Shaping a minibinder for a bacterial ferritin-like diiron protein

A tryptophan, with its broad aromatic side chain, sits near one end of a mostly helical site on the target, a bacterial ferritin-like diiron domain-containing protein. Facing it is a minibinder of 69 residues. All structures here are computer models, and every effect on binding is predicted from them rather than measured.

Target sequence: MDTKKMIDALNKAVALEHTAVMQYKQHALLVSGLWRKEYAGFFSDQSESAHGHAHKFGQKVVILGGIPTVELGAPIRQSTDLEEMLNQDLELERAALQAYMDAHALADDNLPLRVMLENQIEAEQADIEELEMYLGMVQTSGLEREVNLRRVG

Starting binder: MSSEEERKERRKLERLKKYFLKYFKLFKEAARAGDAEAAQAYHKILMKLIRAMVKTRAGREFLRETLAR

Modelled complex:
Amino acid sequence: MDTKKMIDALNKAVALEHTAVMQYKQHALLVSGLWRKEYAGFFSDQSESAHGHAHKFGQKVVILGGIPTVELGAPIRQSTDLEEMLNQDLELERAALQAYMDAHALADDNLPLRVMLENQIEAEQADIEELEMYLGMVQTSGLEREVNLRRVG
Amino acid sequence: MSSEEERKERRKLERLKKYFLKYFKLFKEAARAGDAEAAQAYHKILMKLIRAMVKTRAGREFLRETLAR
């Protein structure tokens, strides 16, 4: 395993997790209207999950002899529209999935790290699928609700 | 994980799938009818079911198949 390349790859993922911590926190604070209670909790949980991922992989960077990054891996995006928030979060989770896949490709002879990255890749895929479900449900009910309110109101 | 624990997890997943299919149908019907309060109530139930199911590969596979329909 090329340790310097692995440290750089893990730090790219850690930086994206830092962005996710802040972006999900902002989405939890900004979500409003009919969906507020349901989605504020979800976004807050995702922020906490991203914090845990950054810590876990930051610890691995230290074990490998590197310094865990304090950088953001992408700009933090803000919105007041739930559908836009879900799209922004989905884009970020897809970037994180790719970063963990890139790190996994570097871990051939380090079996414990390879298994750790495989578990993380499954978790990122689960986050992507969850966001896709919510986006579809919001698009189904949110758009139809708005149209109906305009017609009756 | 023991064989008994595997059987318990399989039964739990089958119950989650059954409830998901029920509430997903009700959610779509409420949304189509413009019943925002009912659609939101079903949406909340579906979020809980989805969060439980995404924890396993089999649950994720089921949800993925449902989205493809």

That tryptophan is the target's W35. At the start, the binder's second helix meets it with Q40 and H43, then lays L46, M47 and I50 across a patch formed by the target's Y39, M133, Y134 and M137. The binder's first helix adds F20, F27 and A31. Farther along, binder arginines R51, R57, R60 and R64 pair with acidic target side chains. Each design below is made from the running best, initially this starting binder.

What happens with G34R+A36E+Q40F? The design is predicted to bind better and becomes the running best. On the second helix, F40 gives up the glutamine's hydrogen bond to the backbone of target L34, but still rests against L34 and W35 and now reaches the target's L143. Binder E36 also meets L143, whereas the alanine only grazed L34. R34, in a binder loop, makes no lasting contact. Fuller coverage of this hydrophobic corner may explain the gain, though the replacements share the credit.

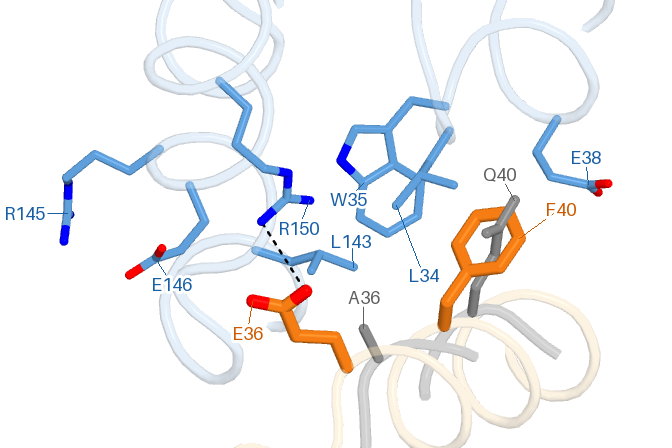
Q40F and A36E near target L34, W35 and L143, with old side chains in gray, new ones in orange and target residues in blue. Only one of the repeated predictions is pictured each time, with dashes for its possible hydrogen bonds; some don't hold up in repeat predictions, and the text doesn't count them.

How does H43N+E65D fare? It underperforms in silico. Binder H43 nestles among the target's W35, Y39 and M137 and hydrogen bonds to Y39, while the smaller asparagine only brushes them and lacks that bond. Position 65, on the binder's third helix, has no regular partner in either form, so the missing histidine ring is the likelier cause.

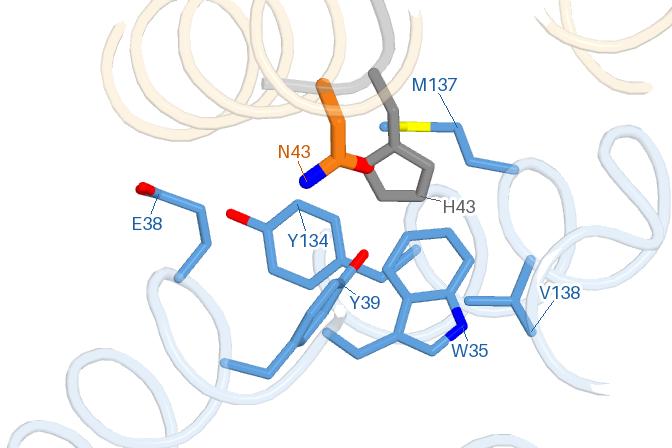
H43N beside target W35, Y39 and M137.

What about R57H+R60K, on the third helix? The pair is predicted to destabilize the complex. Both arginines form salt bridges with the target's E122. Afterward, H57 offers it only a hydrogen bond, and K60 lies against target A126 without bridging to E122. Histidine is mostly uncharged and lysine lacks arginine's broad charged tip, which plausibly makes them poorer partners here.

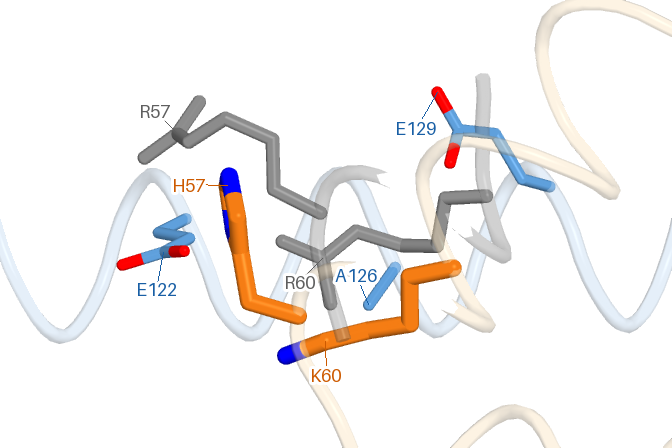
R57H and R60K with target E122, A126 and E129.

Where does H43K+K44N lead? This design is predicted to bind far worse. Binder H43 had fitted against the target's W35, Y39 and M137, and binder K44 against its E38. Neither new side chain holds a contact, and the binder sits in a different position altogether. A charged lysine may be ill suited to the histidine's largely nonpolar surroundings, but its effect cannot be separated from that of K44N.

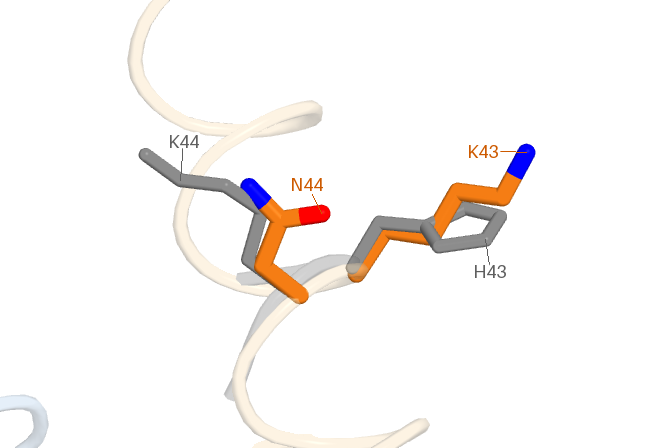
H43K and K44N, with the earlier binder overlaid on the new pose.

What do A31L+R51Q do together? They are predicted to be very harmful. On the first helix, L31 extends the alanine's contact with target T140 to S141 and L143, although binder F27 loses touch with S141. On the second helix, Q51 forfeits the arginine's salt bridge to target D45 and merely skims E130 and Y134. The lost charge pair, crowding by the leucine, or both could be responsible.

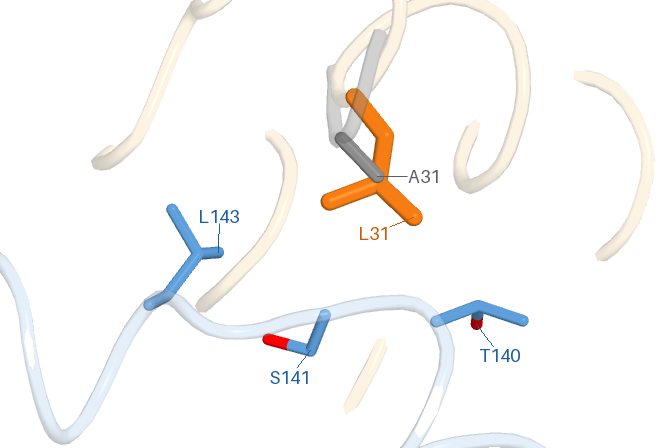
A31L against target T140, S141 and L143.

How does the complex respond to I50V+R60F+L63E? It is predicted to be greatly destabilized. The binder's shorter V50 touches target E130 but no longer M137, and F60 can lean on target E122 but cannot pair with its charge. Binder L63 had covered target M133, whereas E63 puts a negative charge beside the target's E129. The binder shifts, and its R57 and R64 lose their salt bridges too. A new bridge from binder K44 to target E38 apparently cannot offset the repulsion and lost contacts.

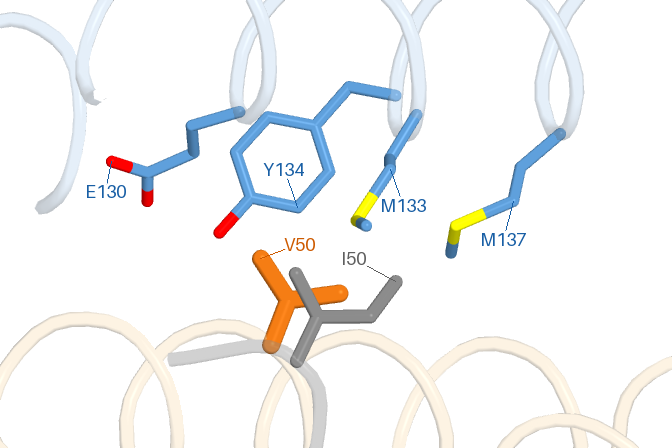
I50V among target E130, M133, Y134 and M137.

What follows from F40K+T56S+R64Y? The design underperforms by a wide margin in silico. Binder K40 retains the target's W35 but lets go of L34 and L143. Binder Y64 finds no stable partner where arginine bridged to target E129, and loop position 56 stays out of the interface. The binder's F27 and A31 also part from target T140. With losses at both ends of the site, no single replacement can be blamed.

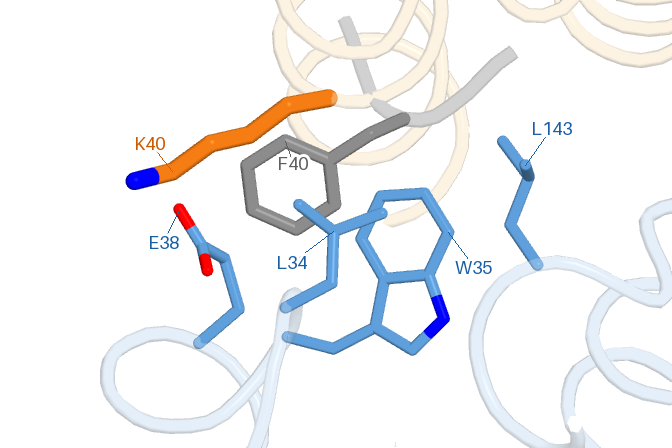
F40K near target L34, W35 and L143.

And F40W+L46Q? Binding is predicted to be much worse. Binder W40 stays on the target's L34 and W35 and hydrogen bonds to the L34 backbone, but misses L143. Binder Q46 still lies against target M137, now presenting a polar amide where leucine offered hydrocarbon. That mismatch is a reasonable suspect, since a contact can persist while its chemistry deteriorates, although the bulky tryptophan may contribute.

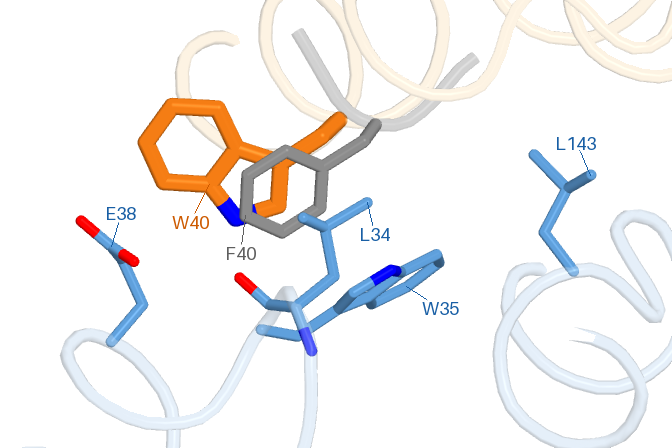
F40W alongside target L34, W35, E38 and L143.

What is the effect of E36S+K44R+L46A? These second-helix replacements are predicted to be severely harmful. The previous side chains rested on the target's L143, E38 and M137, respectively. The new binder cannot be placed reliably, so there are no trustworthy contacts to explain the result. Stripping hydrophobic cover from target M137 is one possible cause.

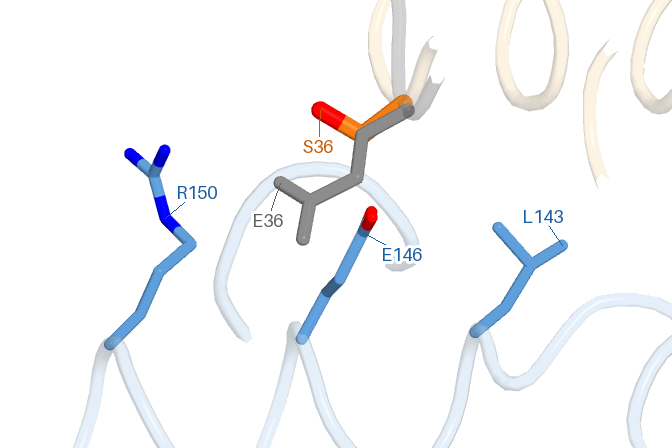
E36S with target L143, E146 and R150.

How does F40V+H43W compare with the running best? It is predicted to bind far worse. Binder V40 keeps target L34 but loses W35 and L143. Binder W43 covers the histidine's partners and also target V138, yet makes no hydrogen bond to Y39. Meanwhile, binder F27 leaves the target's M137 and T140 for W35. Redistributing bulk along the second helix seems to disturb the neighboring helix's fit as well.

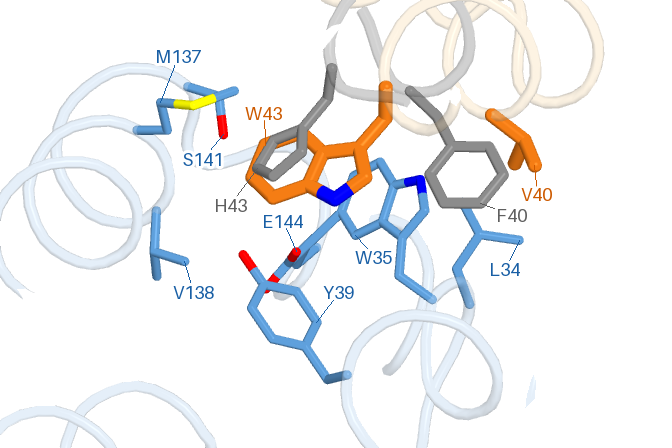
F40V and H43W around target L34, W35, Y39, M137 and V138.

What comes of A52G+L67V? This design outperforms the running best in silico, and both replacements are carried forward. Position 52, on the second helix, has no persistent contact before or after, and V67, on the third, sits against target M133 as the leucine did. The contacts do not explain the improvement.

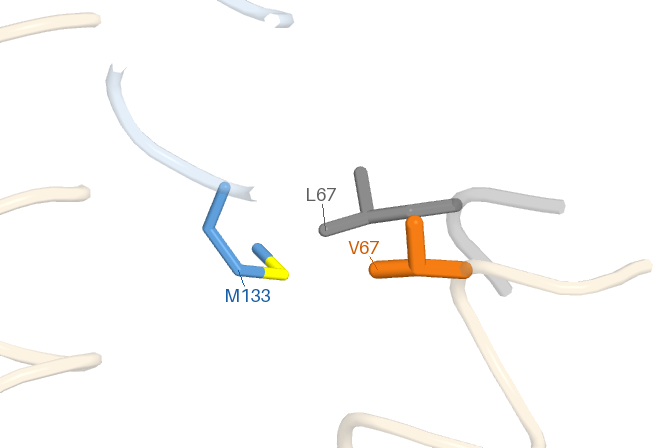
L67V next to target M133.

What does R32A+F40R bring? It is predicted to stabilize the complex, and the design becomes the running best. Binder R40 gives up target L143 but lies along L34 and W35 and hydrogen bonds to the L34 backbone. Binder M47 gains a hydrogen bond, involving backbone, with target Y134, while H43 settles against target Y39 and away from V138. Position 32, on the first helix, remains without a steady partner. Arginine's long stem and polar tip may suit this corner, but the bond to L34 is unlikely to be the whole story, since glutamine and tryptophan make it too, and R32A may play a part.

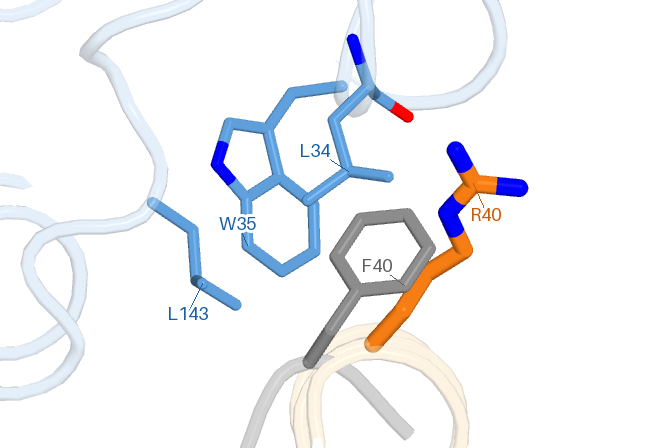
F40R beside target L34, W35 and L143.

How does F27H+R40E+K44L turn out? It is predicted to bind worse. Binder H27 holds on to target M137 but not T140 or S141. E40 still touches the target's L34 and W35, but a carboxylate cannot donate the hydrogen bond to the backbone. Binder L44 keeps target E38 and adds L34 and W35, apparently too little compensation, especially as binder F20 leaves target M133 and the bond between binder M47 and target Y134 disappears.

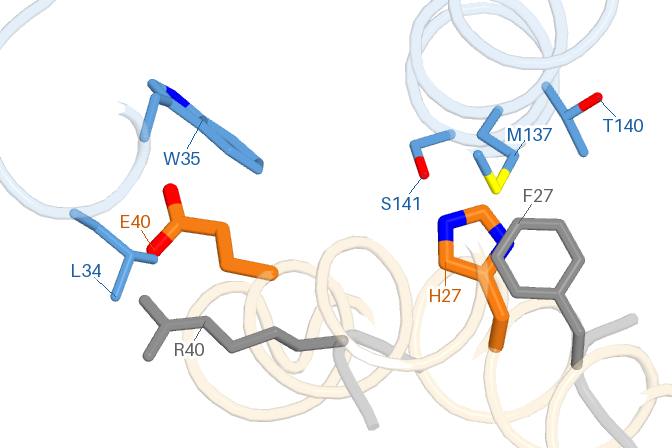
F27H and R40E with target L34, W35, M137, T140 and S141.

What about S2L+A68Y, near the two ends of the binder? The combination is predicted to be harmful. Position 2 does not engage the target either way. Unlike the alanine, Y68 reaches the target's E132 and M133 and hydrogen bonds to E132. However, binder M47 loses its bond with target Y134, and binder R57 and R64 fit less closely against target E122 and E129. The added contact may come at the expense of established ones.

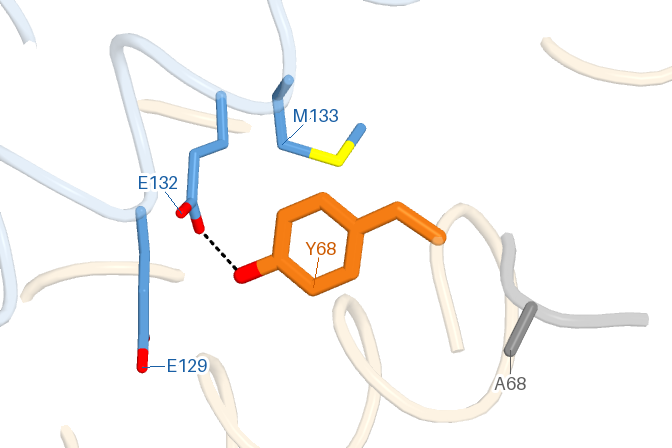
A68Y near target E129, E132 and M133.

What changes with R64K+T66V, on the third helix? The design underperforms in silico. Binder R64 lies against target E129 and forms a salt bridge with it, whereas the lysine scarcely reaches it. Binder R51 also loses its close fit with target E130. Position 66 has no consistent contact as either residue, which points tentatively to the loss of the arginine.

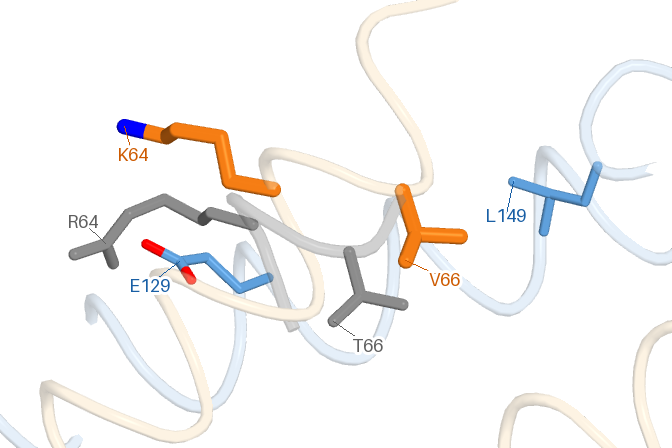
R64K and T66V with target E129 and L149.

What happens when two of those replacements meet, as R64K+A68Y? The design is predicted to bind worse than the running best. Here K64 preserves the salt bridge to target E129, though not the arginine's snug contact. Y68, replacing an alanine with no partner, only grazes the target's E132 and M133, and binder R57 loosens against target E122. A broken salt bridge therefore cannot explain both K64 designs; the close fit of arginine may matter too, although neither replacement is tested alone.

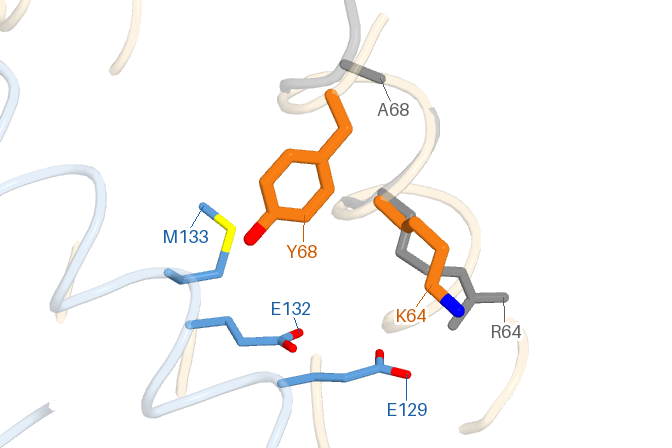
R64K and A68Y facing target E129, E132 and M133.

The best design overall carries R32A+G34R+A36E+Q40R+A52G+L67V relative to the start. It is predicted to bind far better than the starting binder, and its interface is modelled with confidence.

Final binder: MSSEEERKERRKLERLKKYFLKYFKLFKEAAAARDEEAARAYHKILMKLIRGMVKTRAGREFLRETVAR

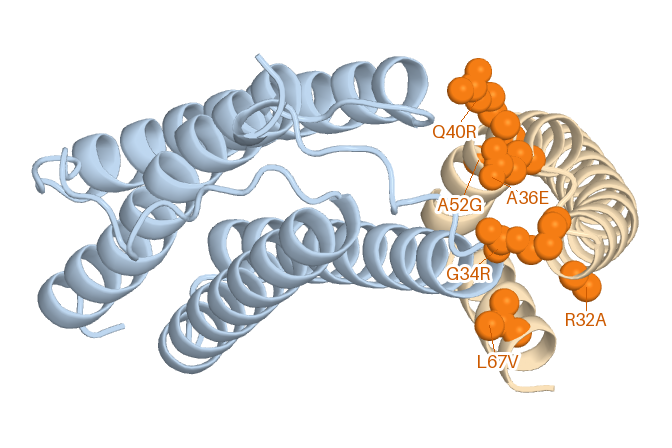
The whole final complex, with the target in pale blue, the binder in pale orange and side chains that differ from the start as orange spheres.

What, then, does this target want from a binder? In the middle of the site, the predictions favor hydrophobic side chains over its M133, Y134 and M137, supplied by binder F20, F27, L46, M47, I50, L63 and V67. Beside target W35, they favor histidine at binder position 43, a compact ring that also hydrogen bonds to target Y39. At binder position 40, the improved designs carry phenylalanine or arginine, each covering target L34 and W35, with binder E36 against target L143. Opposite the target's acidic D45, E122, E129 and E130, they favor keeping arginine at binder positions 51, 57, 60 and 64.

Because the replacements come in groups, lessons about single positions remain inferences. Even so, the predictions consistently disfavor designs that replace binder H43, exchange those acid-facing arginines even for lysine, shrink L46 or I50, put polar groups on the hydrophobic face, or add a tyrosine at position 68.